# Reading an antibody interface on the flagellar export chaperone FlgN

Target, FlgN from Idiomarina: MTVLAPVNELLQEMADSLDTLALLQQRELNAIVDRQHADVNAITEAKEKALARVNQLDQQLAEHPDKEQLKDDPNLAEAVAAIKSTLSNVQHQSQVNEQVVQSTLNSIDQLKQTILQSARKDSLTYDSKGKIR

Starting antibody Fv: VH: EVQLVQSGAEVKKPGESLKISCKGSGYIFSRHRIGWVRQMPGKGLEWMGYINLLVDWIRYSEKFKVQVTISADKSISTAYLQWSSLKASDTAMYYCARIARYSELGGALDVWGQGTLVTVSS VL: DIVMTQTPLSLSVTPGQPASISCRSSQSLLDEYYLTHLHWYLQKPGQSPQLLIYEASNRASGVPDRFSGSGSGTDFTLKISRVEAEDVGVYYCMQDLEVPYTFGQGTKVEIK

This is the structural model for those sequences.
Amino acid sequence: MTVLAPVNELLQEMADSLDTLALLQQRELNAIVDRQHADVNAITEAKEKALARVNQLDQQLAEHPDKEQLKDDPNLAEAVAAIKSTLSNVQHQSQVNEQVVQSTLNSIDQLKQTILQSARKDSLTYDSKGKIR
Amino acid sequence: EVQLVQSGAEVKKPGESLKISCKGSGYIFSRHRIGWVRQMPGKGLEWMGYINLLVDWIRYSEKFKVQVTISADKSISTAYLQWSSLKASDTAMYYCARIARYSELGGALDVWGQGTLVTVSS
Amino acid sequence: DIVMTQTPLSLSVTPGQPASISCRSSQSLLDEYYLTHLHWYLQKPGQSPQLLIYEASNRASGVPDRFSGSGSGTDFTLKISRVEAEDVGVYYCMQDLEVPYTFGQGTKVEIK
Repeated sequence: MTVLAPVNELLQEMADSLDTLALLQQRELNAIVDRQHADVNAITEAKEKALARVNQLDQQLAEHPDKEQLKDDPNLAEAVAAIKSTLSNVQHQSQVNEQVVQSTLNSIDQLKQTILQSARKDSLTYDSKGKIR
Repeated sequence: EVQLVQSGAEVKKPGESLKISCKGSGYIFSRHRIGWVRQMPGKGLEWMGYINLLVDWIRYSEKFKVQVTISADKSISTAYLQWSSLKASDTAMYYCARIARYSELGGALDVWGQGTLVTVSS
Repeated sequence: DIVMTQTPLSLSVTPGQPASISCRSSQSLLDEYYLTHLHWYLQKPGQSPQLLIYEASNRASGVPDRFSGSGSGTDFTLKISRVEAEDVGVYYCMQDLEVPYTFGQGTKVEIK
């Protein structure tokens, strides 16, 4: 016997979980830009937890005996619209954060090549794999 | 543009009832919680409670739970703080404040009303 | 209840000098998502409180760069790098990790 919370309470918790996820994405971006790599691991764990809760709530809404209220009640429809807007922002920010991570990795690779080229200019010896001896 | 406008100052006697209001404008009222904060004369800030307007959850500080009632009328974007029987010790400034969404300001009290001075004297 | 303790309770500062306010909580303000539930407010004379810093270290919109927040866990600091006349008022820290939400006692900042 499973008693699901009222639809409006599930929507409120969904909205809260998505807001938490959006805040975590901003913290992730700041940590990447500021090169605070230890913080990124903790933020990643927190994001996975928030996303799992969103997925659980989505499943509970899909199975809810009163789910038709989402279409018929204007107040719930407004809450759904707000949730969809936040979800769209979360999806967009996720793409932005992935692009920033990739750009950072490319910059690190370019710096490594610059260091290796400077070492060659100083007549350092390299082995067949390009490593400095 | 986002505003909370509170009802005017009140002068009351002990034992009288009172309901003060906080009207929100410039945002979708039901998307934010509204908190109430007391400031006794010459004293600091005390959180009294909040109302969550989507789910009608009301959370009180235990100190205030039996002394006041928090409520709202969403159709007119207004939150209320109400006493059934005022005491002289209720003399204070009362603020309402909007609780930000976590995605914006981490749930901080981002918009404050101008305050309602309540004076209770015999 | 989480107790918030501010020090000092009063601070008299020469214009242009730095100011520092401490806030300590009776338990960690870090939640399960590693978010810190500590905010700073300023109440200028005759005015409603206004948000300065949210989540320990983030300046609210329109707050000058001379304000900064730091700290984690139970120990937090608000710094003003160069105090100006408009910074006079009472500063409060606040936690919203657990109901009841609680404020520190306030720190009154005055100009000498």

The site is a helical surface of FlgN that mixes acidic residues (Glu9, Asp16, Asp19), polar ones (Asn8, Gln12, Thr20) and patches of leucine and alanine. The heavy-chain loops cover roughly Asn8 to Ala22 and reach across to Ala79 and Thr86, while the light-chain loops lie near Leu23, Arg27 and Lys49.

All structures and binding effects here are computed rather than measured, so they may be mistaken. Numbering runs sequentially along each chain, with no antibody scheme. Each variant makes one swap in the template, meaning the best design so far, and is compared with it.

## The light-chain CDR-L1 patch

The short version for light-chain Tyr33Leu: predicted binding is far worse. In the template, the tyrosine rests against FlgN's Thr20, Ala46, Lys49 and Ala50. With leucine, the complex cannot be modelled reliably, so there are no new contacts to inspect. My inference is that the broad ring spans this patch in a way a smaller, branched side chain cannot.

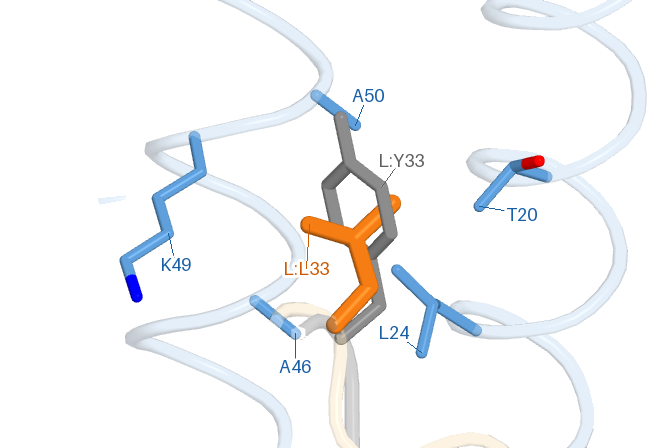
Light-chain Tyr33Leu, with the old side chain in gray, the new one in orange, and target Thr20, Leu24, Ala46, Lys49 and Ala50 in blue. In every panel, a dashed line is a polar contact in that particular model; the text counts only contacts that most of the models share.

As long as light-chain Tyr33Gly is included, the binder is expected to underperform the template badly. Again, no trustworthy placement emerges. Glycine removes the side chain and makes the loop more flexible, but since leucine also fares poorly, losing the tyrosine's packing is the simpler explanation. Tyr33 stays.

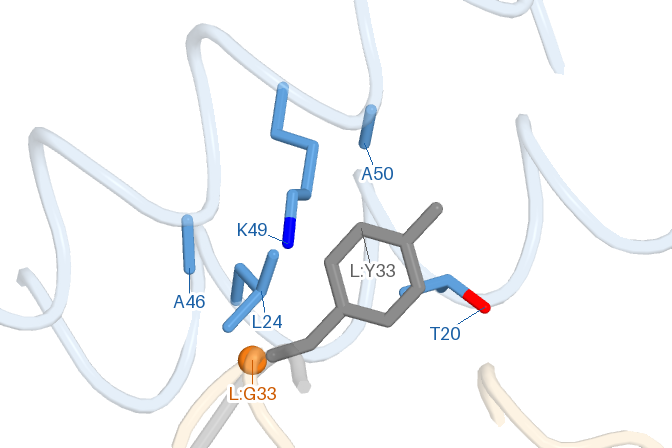
Light-chain Tyr33Gly, laid onto the earlier design's pose, beside target Thr20, Leu24, Ala46, Lys49 and Ala50.

Grafting light-chain Leu35Val onto the template leaves its predicted grip about the same. Leucine touches target Leu23 and Leu24, whereas the shorter valine reaches only Leu23. Meanwhile, heavy-chain Tyr102 picks up target Thr20 and Leu23, and heavy-chain Ser103 adds a backbone hydrogen bond to Asp19. These gains may offset the loss, and the template keeps leucine.

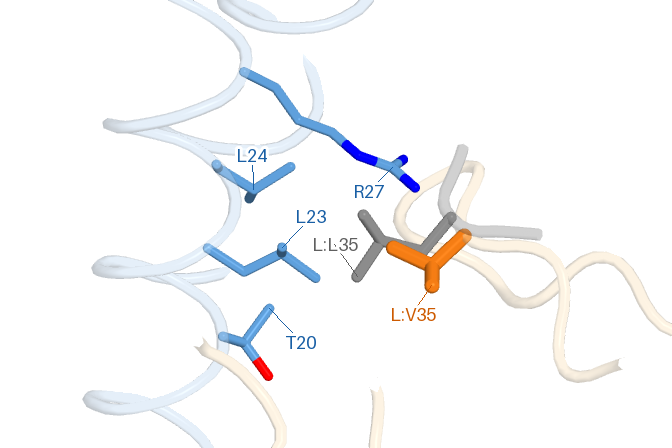
Light-chain Leu35Val beside target Thr20, Leu23, Leu24 and Arg27.

## Heavy-chain loops over target Gln12, Asp16 and Asp19

If I had to sum up the prediction for heavy-chain Tyr102Phe in a word, it'd be neutral. Tyrosine lies against target Asp19, and phenylalanine extends that contact to Thr20 and Leu23, but neighbouring heavy-chain Ser103 loses its hydrogen bond to Asp19. The hydroxyl looks dispensable, though removing it earns nothing, so the swap is dropped.

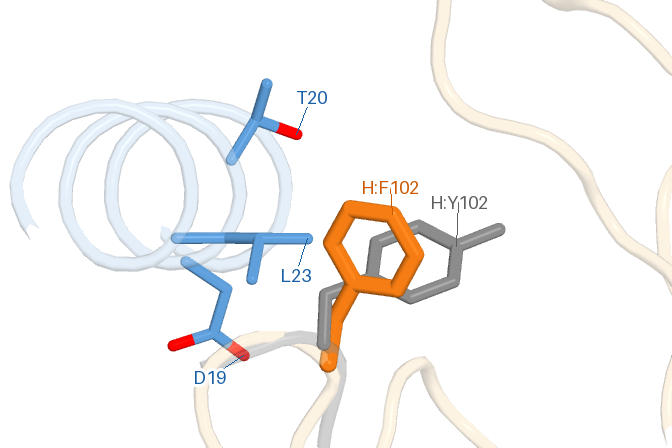
Heavy-chain Tyr102Phe beside target Asp19, Thr20 and Leu23.

For heavy-chain Asn52Asp, the computed effect on binding is favorable. Asparagine only grazes target Gln12, while aspartate settles against it and forms a hydrogen bond. Heavy-chain Val55 gains contact with target Leu11, and heavy-chain Arg101 forms a salt bridge with Asp16.

There are costs: the new carboxylate sits near the like charge of target Asp16, and the hydrogen bonds from heavy-chain Arg101 to Thr86 and heavy-chain Ser103 to Asp19 disappear. A strong acceptor for the glutamine's amide, together with the other gains, apparently outweighs them. This variant becomes the template.

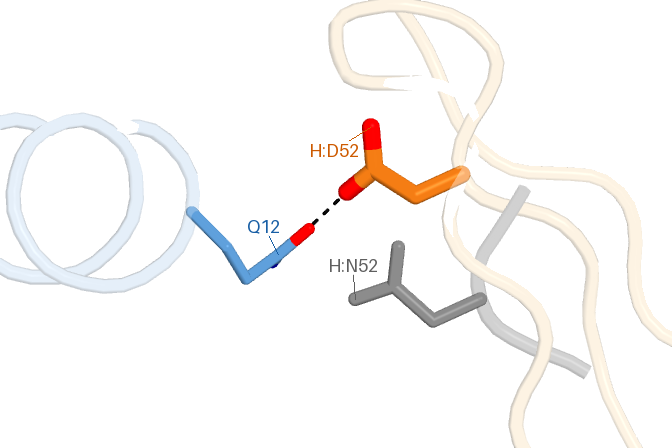
Heavy-chain Asn52Asp beside target Gln12.

Bearing heavy-chain Arg33His, the binder is predicted to bind far less strongly. Arginine makes a salt bridge with target Asp16, and the histidine variant yields no dependable model of the complex. Histidine is shorter and mostly uncharged at neutral pH, so it probably cannot replace that pairing. Arg33 is retained.

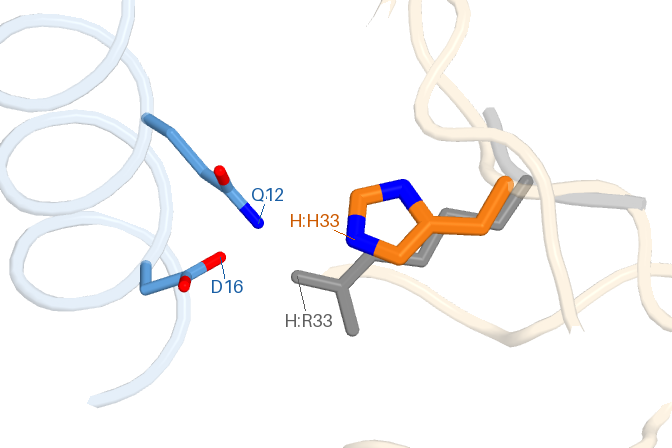
Heavy-chain Arg33His beside target Gln12 and Asp16.

The short version for heavy-chain Tyr102Arg: better predicted binding. In the current template, tyrosine contacts target Ala15, Leu18, Asp19 and Thr86, with a backbone hydrogen bond to Asp19. Arginine instead lies along Asp16 and Asp19, forming a salt bridge with Asp16 and a hydrogen bond to Thr20.

Heavy-chain Arg101 gives up its own bridge to Asp16 and its packing against Asp19. New backbone hydrogen bonds join heavy-chain Val55 to target Asn8 and light-chain Glu32 to target Lys49. A long, positive side chain plausibly suits this acidic stretch better than a ring does, and Arg102 is carried forward.

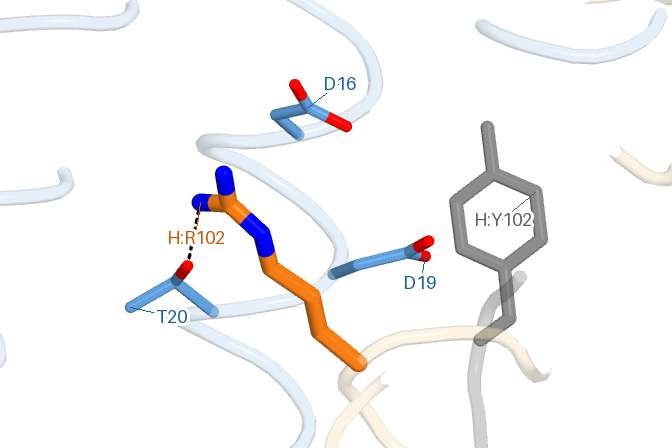
Heavy-chain Tyr102Arg, with the old binder laid onto the new pose, beside target Asp16, Asp19 and Thr20.

## CDR-H2 and the neighbouring heavy-chain loops

With heavy-chain Asp56Asn included, the binder is expected to track the template closely. Aspartate hydrogen-bonds to target Asn75, whereas asparagine merely brushes Asn8 and Asn75. That bond seems to be worth little, perhaps because water can readily replace it. The template is unchanged.

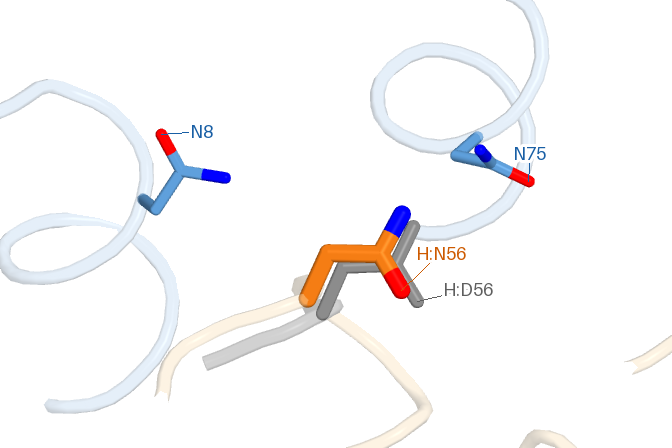
Heavy-chain Asp56Asn beside target Asn8 and Asn75.

Grafting heavy-chain Arg59Ser onto the template makes little difference to its modelled grip. Arginine hardly reaches target Gln12, and serine has no consistent partner. Heavy-chain Trp57 also loses contact with target Asn8, at no evident cost. Position 59 appears to contribute little in this setting, and arginine stays.

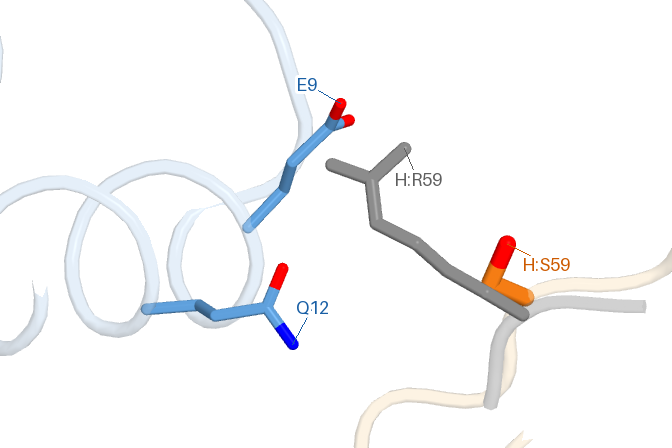
Heavy-chain Arg59Ser beside target Glu9 and Gln12.

If I had to sum up the prediction for heavy-chain Arg102Trp, it'd be much worse. Tryptophan still touches target Asp19 but loses the salt bridge to Asp16 and the hydrogen bond to Thr20. The binder shifts on the target, and light-chain Glu32 loses its backbone bond to Lys49. Missing charge and rigid bulk may both contribute, so the template keeps arginine.

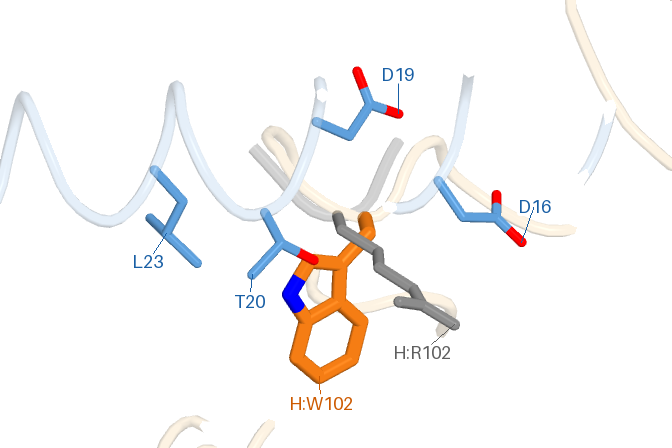
Heavy-chain Arg102Trp beside target Asp16, Asp19, Thr20 and Leu23.

For heavy-chain Arg59His, the computed effect on binding is neutral. Both side chains only skim target Gln12, so, as with serine, there seems to be little to lose. The swap is not kept.

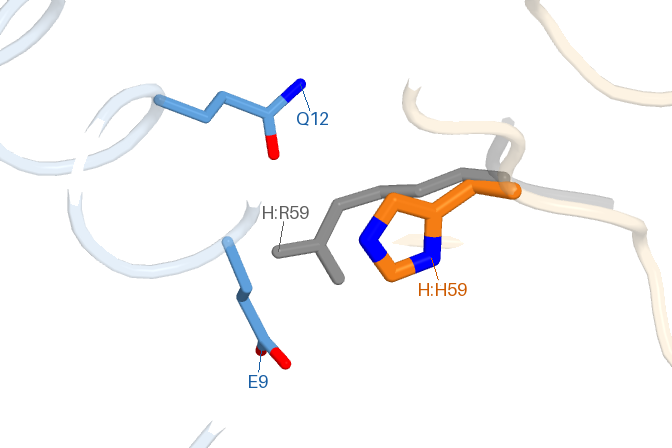
Heavy-chain Arg59His beside target Glu9 and Gln12.

Bearing heavy-chain Trp57Asn, the binder is predicted to bind more strongly. Tryptophan leans on target Asn8 and Glu9. Asparagine fits against Asn8 and Gln12, hydrogen-bonding to both and to the backbone of Asn8, and heavy-chain Arg59 now forms a salt bridge with Glu9.

In exchange, heavy-chain Asp52 loses its hydrogen bond to Gln12, and heavy-chain Val55 loses its backbone bond to Asn8. A compact amide that both donates and accepts hydrogen bonds seems to match this polar patch better than a large ring. This variant becomes the template.

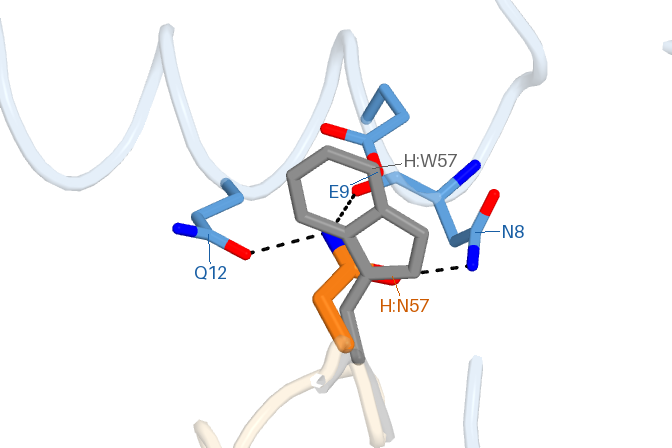
Heavy-chain Trp57Asn beside target Asn8, Glu9 and Gln12.

The short version for heavy-chain Val55Phe: worse predicted binding. Valine nestles against target Asn8, Leu11 and Gln12. Phenylalanine keeps the latter two, makes a backbone hydrogen bond to Asn8, and reaches Ala15, Ala79 and Ile83. Heavy-chain Leu54 and Asn57 gain packing as well.

However, heavy-chain Arg59 loses its bridge to Glu9, and heavy-chain Arg102 no longer lies against Asp19. The ring may gain its extra surface by nudging better interactions out of place. Valine stays.

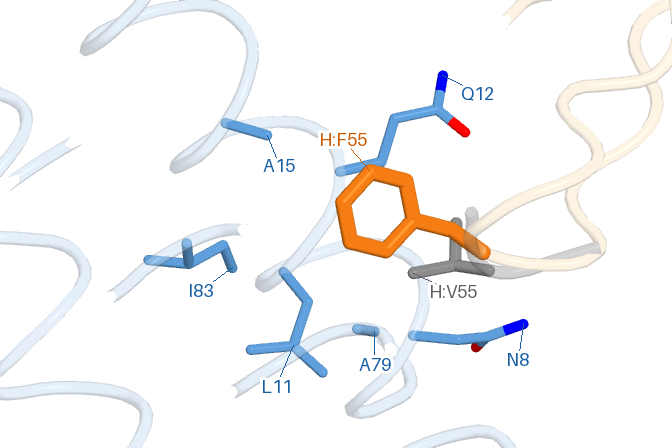
Heavy-chain Val55Phe beside target Asn8, Leu11, Gln12, Ala15, Ala79 and Ile83.

With heavy-chain Arg33His included, this time alongside Arg102 and Asn57, the binder is expected to underperform the template. The salt bridge with target Asp16 gives way to glancing contact with Gln12 and Asp16, and new packing between heavy-chain Asn57 and target Glu9 does not appear to compensate. The penalty is clear but smaller than before, possibly because the intervening swaps help hold the binder in place. Arg33 remains.

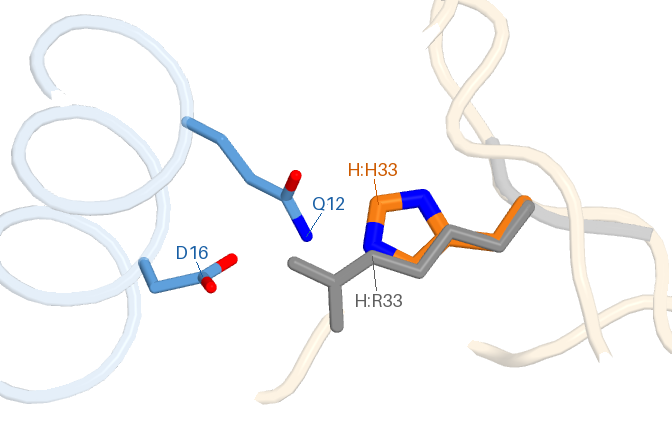
Heavy-chain Arg33His with target Gln12 and Asp16.

## The flanks near target Leu23 and Asn75

Grafting light-chain Leu35Arg onto the template leaves its predicted grip essentially unchanged. Leucine here touches target Leu23 and Arg27, while arginine keeps only Leu23. Heavy-chain Arg102 and Ser103 gain hydrogen bonds to target Asp19, but light-chain Glu32 loses its bond to Lys49 and light-chain Tyr34 its packing against Glu45. It looks like an even trade, and leucine is kept.

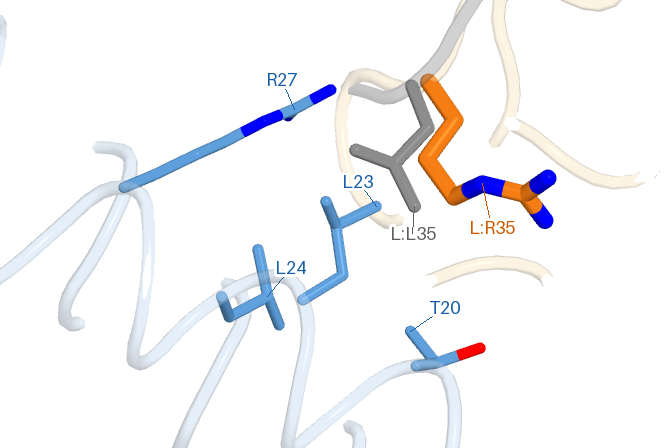
Light-chain Leu35Arg beside target Thr20, Leu23, Leu24 and Arg27.

In a word, the prediction for heavy-chain Asp56Ser is neutral. Aspartate makes only faint contact with target Asn75 in this template, and serine makes no lasting contact at all. That fits the earlier tolerance of asparagine, and the template stands.

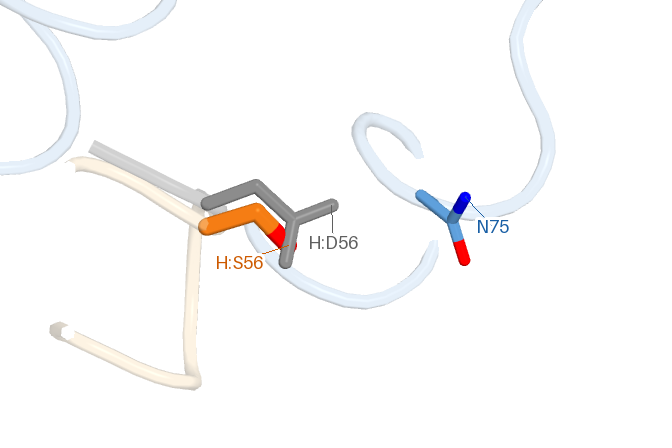
Heavy-chain Asp56Ser beside target Asn75.

## The whole interface

The best design carries heavy-chain Asn52Asp, Tyr102Arg and Trp57Asn. It is predicted to bind far better than the start, and its interface is modelled with confidence.

Its sequence: VH: EVQLVQSGAEVKKPGESLKISCKGSGYIFSRHRIGWVRQMPGKGLEWMGYIDLLVDNIRYSEKFKVQVTISADKSISTAYLQWSSLKASDTAMYYCARIARRSELGGALDVWGQGTLVTVSS VL: DIVMTQTPLSLSVTPGQPASISCRSSQSLLDEYYLTHLHWYLQKPGQSPQLLIYEASNRASGVPDRFSGSGSGTDFTLKISRVEAEDVGVYYCMQDLEVPYTFGQGTKVEIK

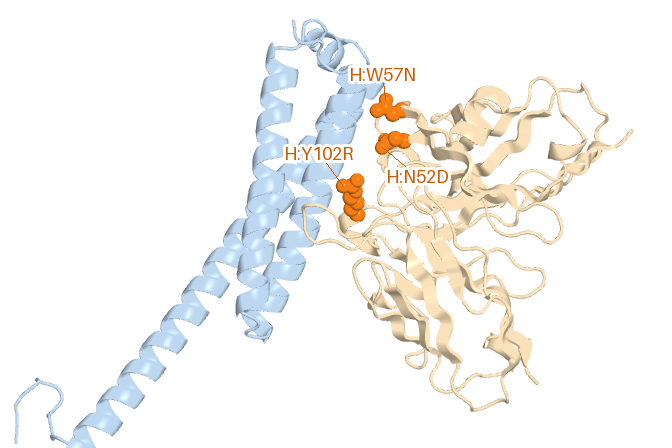
The whole final complex, with FlgN in pale blue, the binder in pale orange, and the side chains that differ from the start as orange spheres.

The predictions favor positive charge over FlgN's Asp16 and Asp19. In the final model, heavy-chain Arg33 pairs with Asp16 and heavy-chain Arg101 with Asp19. Heavy-chain Arg102 lies against both and hydrogen-bonds to Thr20, although its own salt bridge does not appear in every model.

Around target Asn8 and Gln12, they favor compact side chains: polar Asp52 and Asn57 on the heavy chain, with Val55 supplying modest hydrophobic packing. Over target Ala46, Lys49 and Ala50, they favor the broad ring of light-chain Tyr33.

Light-chain position 35 and heavy-chain positions 56 and 59 tolerate the swaps tried, though both swaps at 59 precede its salt bridge with Glu9. The predictions argue against shrinking light-chain Tyr33, removing the charge at heavy-chain 33 or 102, and placing bulky rings at heavy-chain 55 or 57, even when a ring touches more of the target.